# A helical minibinder against a Rhizobium tautomerase family protein

Target sequence: MPLYNIMTRANSLSSETKAALAAELTAFHSRFADVPTKWVHIVFLDYAADSGFSNGSPSPTVTLTLLIRSGRSAEYKRQLLAKIWELLQAATNAPDEEIVISLQEGDASNAMEMGKILPDVAAR

Starting binder sequence: SPNFDEEGFWAELPKQKRYLVEKLNSGELSESEAMAFFRDFMAYYGADTDNAEDAFYQVMAQD

Modelled complex:
Amino acid sequence: MPLYNIMTRANSLSSETKAALAAELTAFHSRFADVPTKWVHIVFLDYAADSGFSNGSPSPTVTLTLLIRSGRSAEYKRQLLAKIWELLQAATNAPDEEIVISLQEGDASNAMEMGKILPDVAAR
Amino acid sequence: SPNFDEEGFWAELPKQKRYLVEKLNSGELSESEAMAFFRDFMAYYGADTDNAEDAFYQVMAQD
């Protein structure tokens, strides 16, 4: 983990744009968090043109959900969100009112990756 | 362990983590080599190395 889910309207991002954004997010997150790039996972989910809504009306709404392990400071999370916003907006050209980013935190015991449930910080 | 320099360990951990991530990303170290390096870092500060693998993943998975 980190785990990104990015939802955009079908055909709003090219395969090239998705690949470039995934590479940028992966490199940024690895440097920012000091986490190996191979532990960063990103999935793009295209939704049908009639399935996005903002302000109650059809919209090319852009959502990004990021799951990380809990334990980072509020300032760290604010900086993480700010950089993700910058990269996502540059890639989509979407206005502020059409983008929502949600950062979600979980306990290490609630995640399984690389075939393991990774240990908690009990040895700290 | 009564000989564990906990203060020194925590002070150095961010630098060691950054080094290991850099070497893993470049491919200069394999995962097993990075784990061995981390175990040696733990031993230098007097930490119990019996759980070095778990400690390595715990540190490297902080995201």

The target is a tautomerase family protein from Rhizobium, and the binder has 63 residues. The site includes the target's loop from Asp34 to Trp39, its C-terminal stretch from Glu113 to Arg124, and a patch around Met1, His29, Arg69 and Arg72. The binder's helix 1 lies along the loop, helix 3 spans Trp39 and the C-terminal stretch, and its tail reaches the patch.

All structures here are models, and every verdict on binding is a prediction drawn from them, not a measurement. Each mutant is made from the running best and compared with it.

## The Asp34–Trp39 loop and its neighbors

The first mutant, Val21→Arg, ranks lower than the starting design. The binder's Val21, in helix 1, rests against target Asp34, Val35 and Pro36. Arginine might seem a partner for Asp34, but the mutant cannot be placed reliably on the target. A long, charged side chain probably fits this close contact poorly.

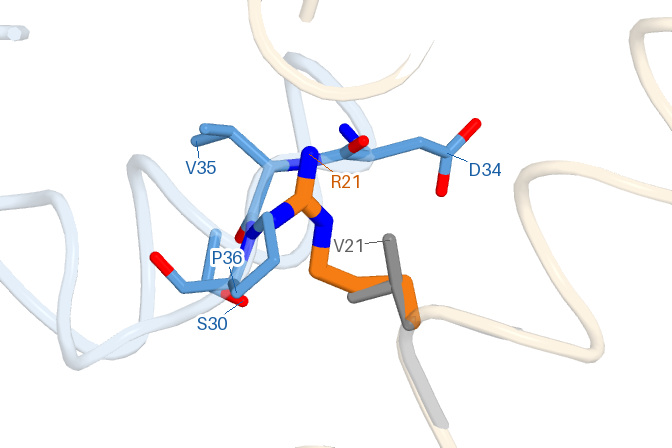
Val21→Arg, overlaid on the earlier pose beside target Asp34, Val35 and Pro36, with the old side chain gray, the new one orange and target residues blue. Only one of the repeated predictions is pictured each time, with dashes for its possible hydrogen bonds; the text counts only contacts that most of the models share.

Tyr57→Ser, in helix 3, is predicted to weaken binding. The tyrosine lies against target Trp39, Lys116 and Leu118, which offer an aromatic ring and aliphatic carbons. With serine the binding mode becomes uncertain, plausibly because so small a residue cannot cover that surface.

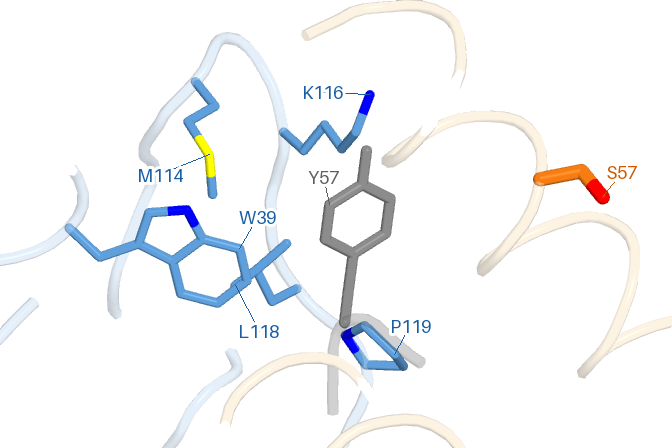
Tyr57→Ser, overlaid on the earlier pose near target Trp39, Lys116 and Leu118.

Together, Tyr57→Arg and Met60→Ile are computed to be unfavorable. The binder's Met60 touches target Pro36 and Trp39, so both mutations alter residues that meet the tryptophan. No dependable complex emerges, and their separate effects are unknown.

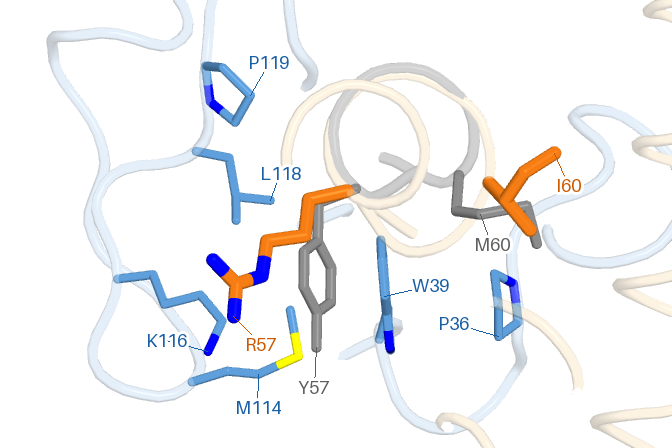
Tyr57→Arg and Met60→Ile, overlaid on the earlier pose near target Pro36, Trp39 and Leu118.

Glu31→Asp, in helix 2, leaves the ranking about unchanged. Glutamate only grazes target Trp39, whereas aspartate forms a salt bridge with target Lys38. An ion pair at the rim competes with water, which may explain the lack of gain. Glu31 stays.

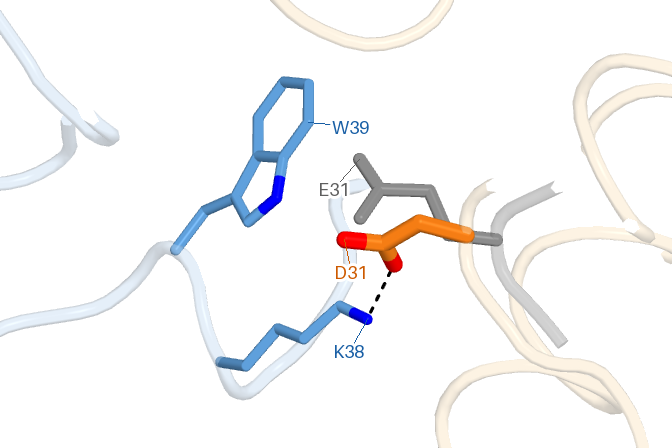
Glu31→Asp beside target Lys38 and Trp39.

Val21→Glu ranks lower. It replaces valine's snug contact with a carboxylate that would lie near target Asp34, and the model finds no convincing arrangement. Since arginine also fares poorly, length or charge of either sign seems the likely problem.

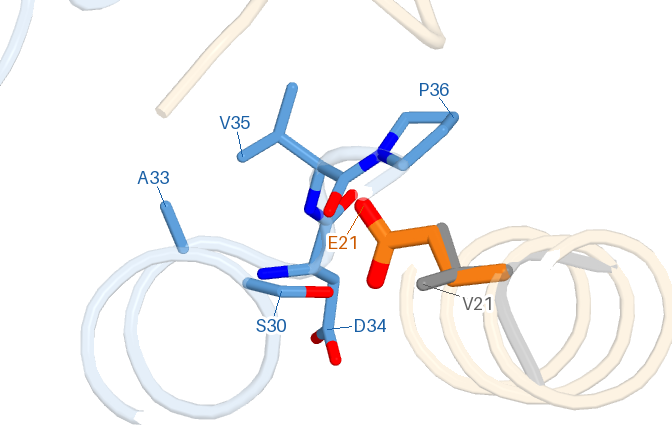
Val21→Glu, overlaid on the earlier pose beside target Asp34, Val35 and Pro36.

The pair Asn25→Lys and Tyr57→Asp is predicted to weaken binding. The binder's Asn25 hydrogen-bonds to target Ser30 and to both the side chain and backbone of Thr37. Lysine lacks the amide that can both donate and accept such bonds, and aspartate lacks tyrosine's ring. Either loss could account for the unsettled pose.

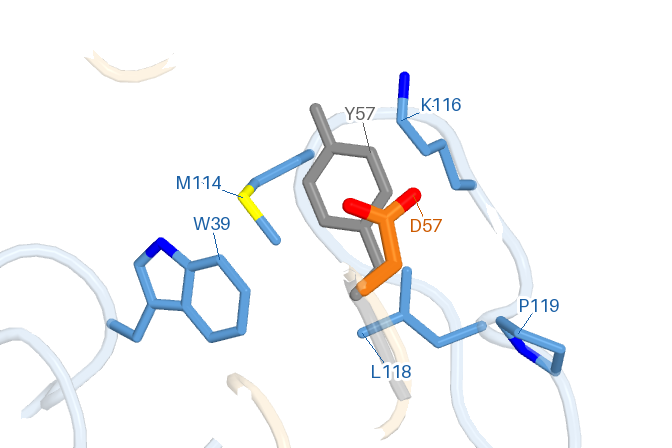
Tyr57→Asp, overlaid on the earlier pose near target Trp39, Lys116 and Leu118.

Val21→Thr is computed to be favorable. Threonine has nearly the shape of valine and keeps the contacts with target Asp34 and Val35, while its hydroxyl adds a hydrogen bond to the Asp34 backbone. That bond probably outweighs the lost contacts with target Pro36 and between binder Trp10 and target Arg124. This mutant becomes the running best.

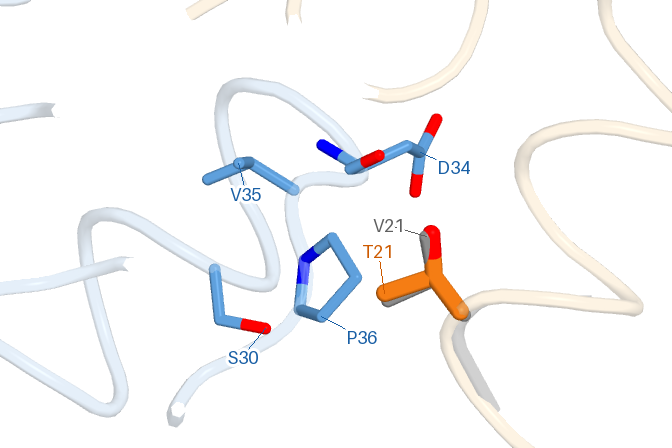
Val21→Thr beside target Asp34, Val35 and Pro36.

## Helix 3 and its flanking contacts

With Glu53→Asp, predicted binding is essentially the same. The shorter acid loses the salt bridge to target Lys116. Elsewhere, binder Trp10 gains contact with target Val121 and Arg124, while binder Ala61 and Gln62 lose contacts. The bridge may be dispensable, or these shifts may offset its loss. Glu53 is retained.

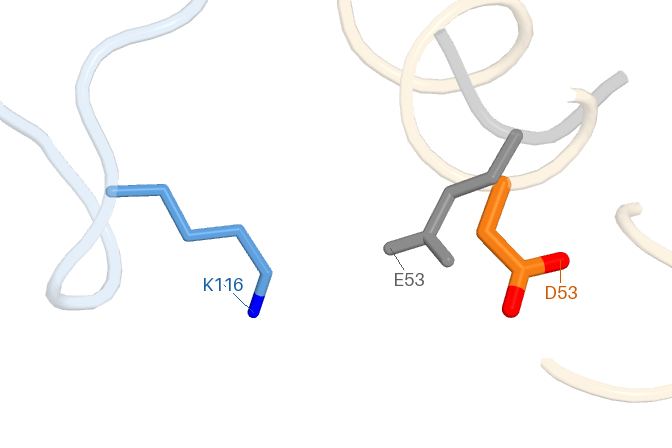
Glu53→Asp near target Lys116.

Ala61→Arg ranks lower. The binder's alanine sits against target Arg69. Arginine reaches target Trp39 and Leu118 and makes a salt bridge with Glu113, but it also brings its positive charge close to Arg69. Repulsion or crowding appears to cost more than the new contacts return.

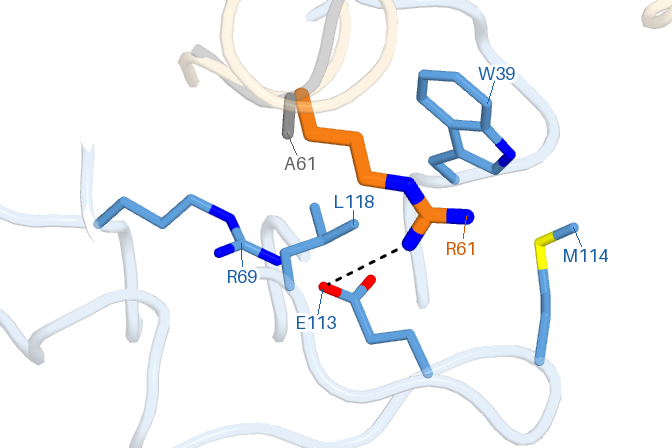
Ala61→Arg among target Trp39, Arg69, Glu113 and Leu118.

Asp54→Asn is computed to be neutral and is not adopted. Both residues lean on target Pro119, suggesting that this contact does not need a charge.

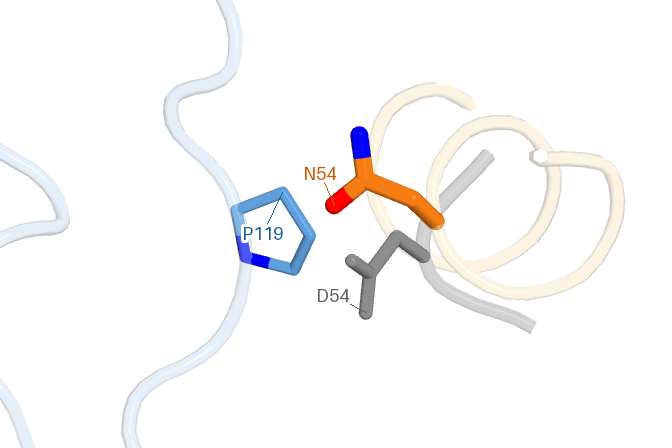
Asp54→Asn beside target Pro119.

Combining Lys17→Gln with Met60→Leu is predicted to weaken binding greatly. The binder's Lys17, in helix 1, lies against target Asp34 and hydrogen-bonds to the backbone of Ala33 and Asp34. Glutamine removes its charge, while leucine puts a branched chain where flexible methionine meets target Pro36 and Trp39. The resulting pose is unreliable, and neither mutation can be singled out.

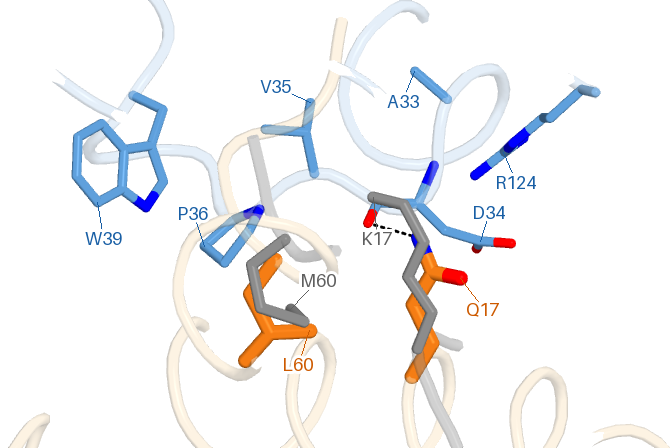
Lys17→Gln and Met60→Leu with target Ala33, Asp34, Pro36 and Trp39.

Arg18→Lys with Ala61→Ser ranks about level with the running best. Lysine still touches target Asp34 but loses arginine's salt bridge to it. Serine contacts target Trp39 and hydrogen-bonds to Arg69. Neither mutation is carried forward.

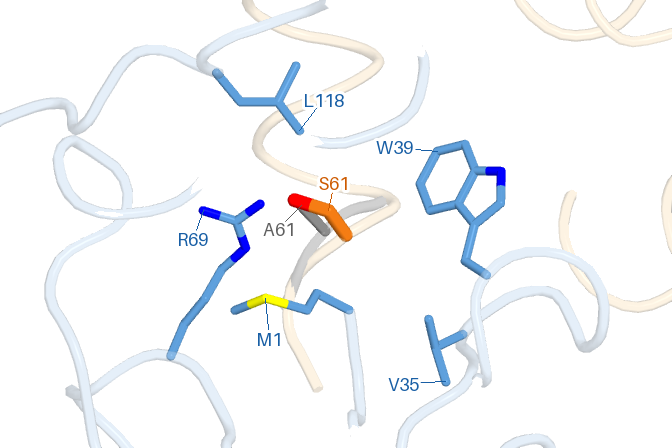
Ala61→Ser near target Met1, Trp39 and Arg69.

## The binder's tail and the Arg69 patch

Asp63→Arg ranks far lower. The binder's terminal aspartate nestles against target Met1, Pro2 and Ile68. Its backbone hydrogen-bonds to target His29 and Tyr76, and its side chain to the backbone of Arg69. With arginine, no trustworthy placement remains. A large cation is probably ill suited to a pocket bordered by target Arg69 and Arg72.

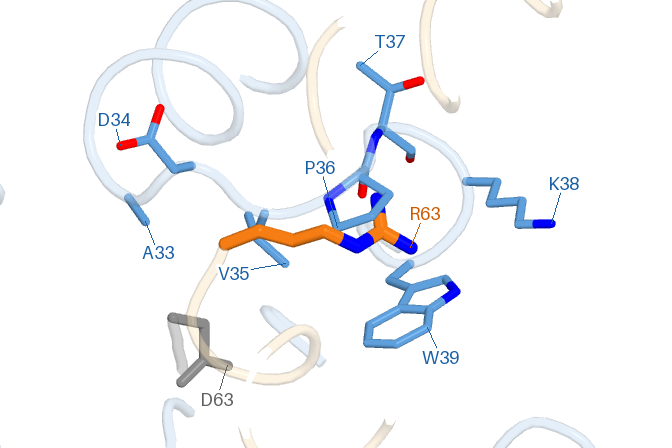
Asp63→Arg, overlaid on the earlier pose with target residues Ala33 to Trp39.

Ala61→Ser on its own makes no appreciable difference to the ranking, so Ala61 remains. Serine again touches target Trp39 and hydrogen-bonds to Arg69, so this position seems to accept either small residue. The result also suggests that Arg18→Lys costs little in the earlier pair.

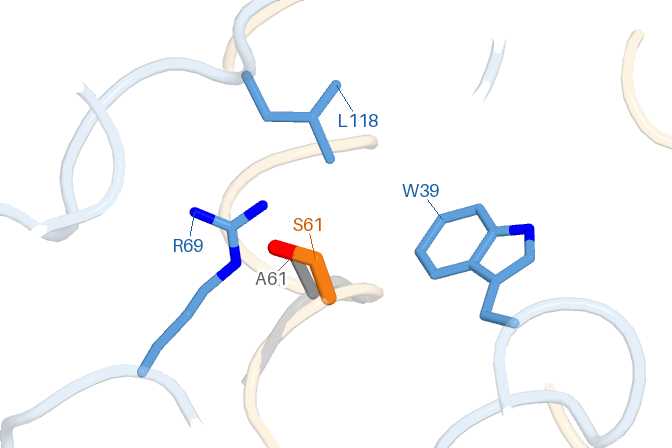
Ala61→Ser beside target Trp39, Arg69 and Leu118.

Asp63→Phe is computed to be unfavorable. The ring settles against target Arg69, but the aspartate's hydrogen bonds vanish, as does the bond from the backbone of binder Gln62 to target Arg72. New contacts, including binder Phe56 with target Trp39, do not compensate. Both replacements suggest that the pocket prefers a compact acid.

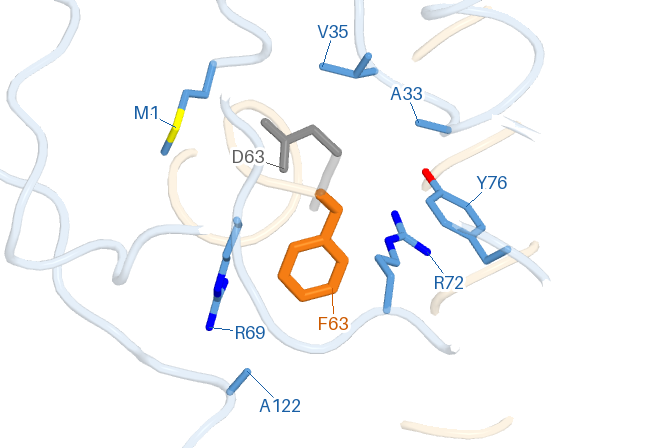
Asp63→Phe near target Met1, Arg69, Arg72 and Tyr76.

## The target's C-terminal stretch and Asp34

Ala55→Tyr, in helix 3, is predicted to strengthen binding, and the mutant takes over as the running best. Alanine has no steady target contact, and tyrosine merely brushes target Val121. Binder Trp10, however, now meets target Val121, Ala122 and Ala123, while binder Ala61 and Gln62 lose contacts. The benefit may be indirect, as tyrosine's own contact hardly explains it.

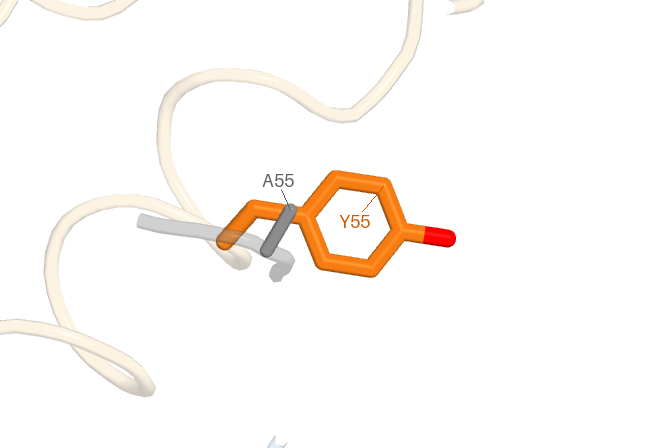
Ala55→Tyr, with no target residue close enough to be drawn.

The double mutant Thr21→Tyr and Tyr57→Thr ranks far lower. It puts a bulky ring where threonine bonds to the target's Asp34 backbone, and removes the ring lying against target Trp39, Met114, Lys116 and Leu118. The complex is no longer well defined. Both changes run against the size preferences suggested earlier, though their shares cannot be separated.

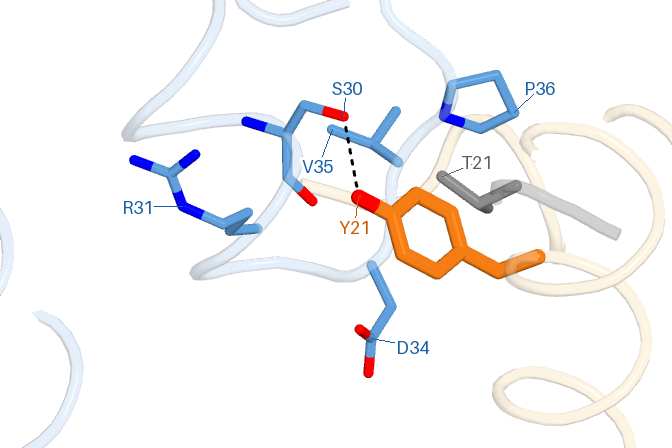
Thr21→Tyr beside target Ser30, Asp34, Val35 and Pro36.

Gln16→Ile with Gln58→Ala is computed to be highly favorable, and both mutations enter the running best. Binder position 16 has no lasting target contact before or after. Gln58 touches target Leu118, Pro119 and Val121, whereas alanine keeps only Pro119. Binder Asp54 gains a salt bridge to target Lys116 and contact with Pro119, although binder Trp10 and Lys17 give up some contacts. Alanine may let helix 3 seat better, or isoleucine may stabilize the binder, but no mutant isolates either effect.

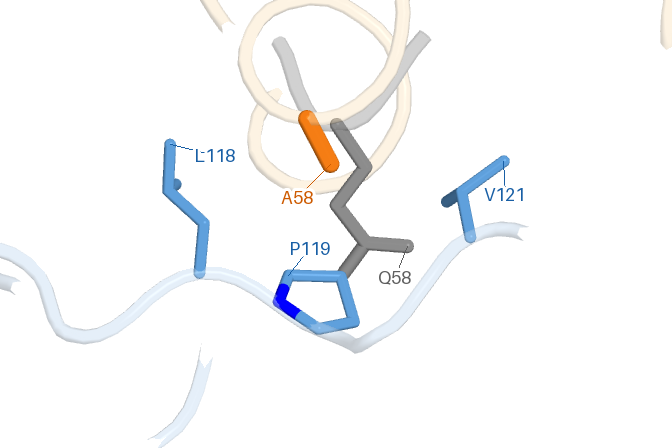
Gln58→Ala beside target Leu118, Pro119 and Val121.

Lys17→Asp is predicted to weaken binding sharply. The lysine rests against target Asp34, albeit near the like charge of Arg72. Aspartate loses that contact and sets a negative charge beside Asp34, and binder Ala61 loses touch with target Trp39. Repulsion from Asp34 is a likely cause, and the loss of lysine's reach and charge would also fit the earlier mutant containing Gln17.

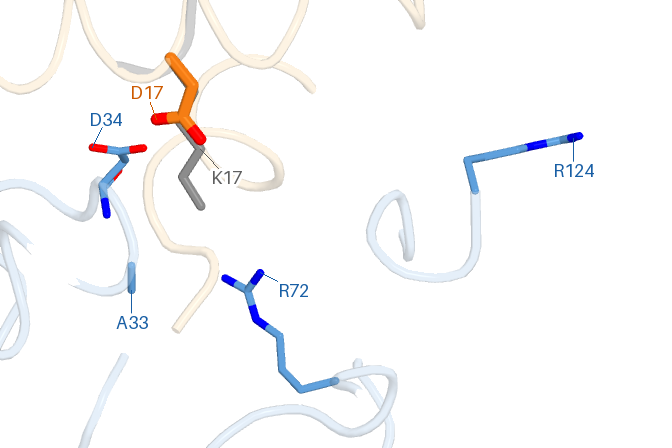
Lys17→Asp near target Ala33, Asp34 and Arg72.

## What the target wants from a binder

The best design overall carries Gln16→Ile, Val21→Thr, Ala55→Tyr and Gln58→Ala. It ranks far higher than the start, and its interface is modeled with confidence.

Final binder sequence: SPNFDEEGFWAELPKIKRYLTEKLNSGELSESEAMAFFRDFMAYYGADTDNAEDYFYAVMAQD

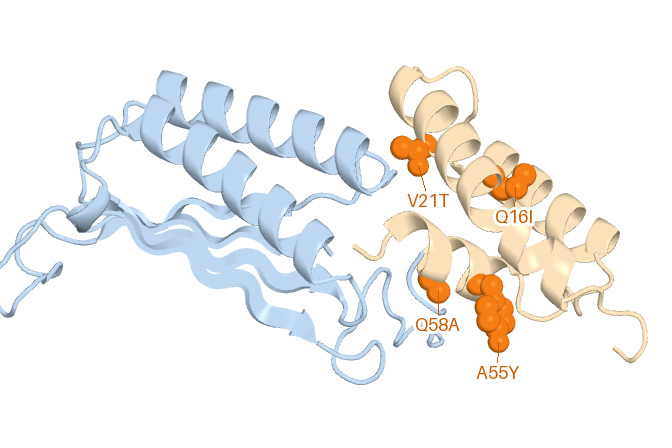
The final complex, with the target pale blue, the binder pale orange and side chains that differ from the start as orange spheres.

Along the target's Asp34–Thr37 segment, the predictions favor lysine at binder position 17 and a small, branched residue at 21, preferably threonine for its bond to the backbone. Position 18 accepts arginine or, apparently, lysine. Binder Asn25 supplies hydrogen bonds to target Ser30 and Thr37, though it is never mutated alone.

Around target Trp39, they favor the aromatic Tyr57 and a small residue at binder position 61. Binder Met60 also covers this surface, but its replacements rank lower only in pairs. Toward target Pro119 and Val121, the preferred binder has Tyr55 and Ala58, the latter tested only with Ile16. The tail does best with Asp63, which in the final model bonds through its backbone to target His29 and forms a salt bridge with Arg72.

The predictions disfavor an acid at binder position 17, long charged residues at 21, loss of the ring at 57, arginine at 61 and bulky residues at 63. Conservative changes at 31, 53 and 54 matter little, and an added salt bridge does not by itself promise a higher rank.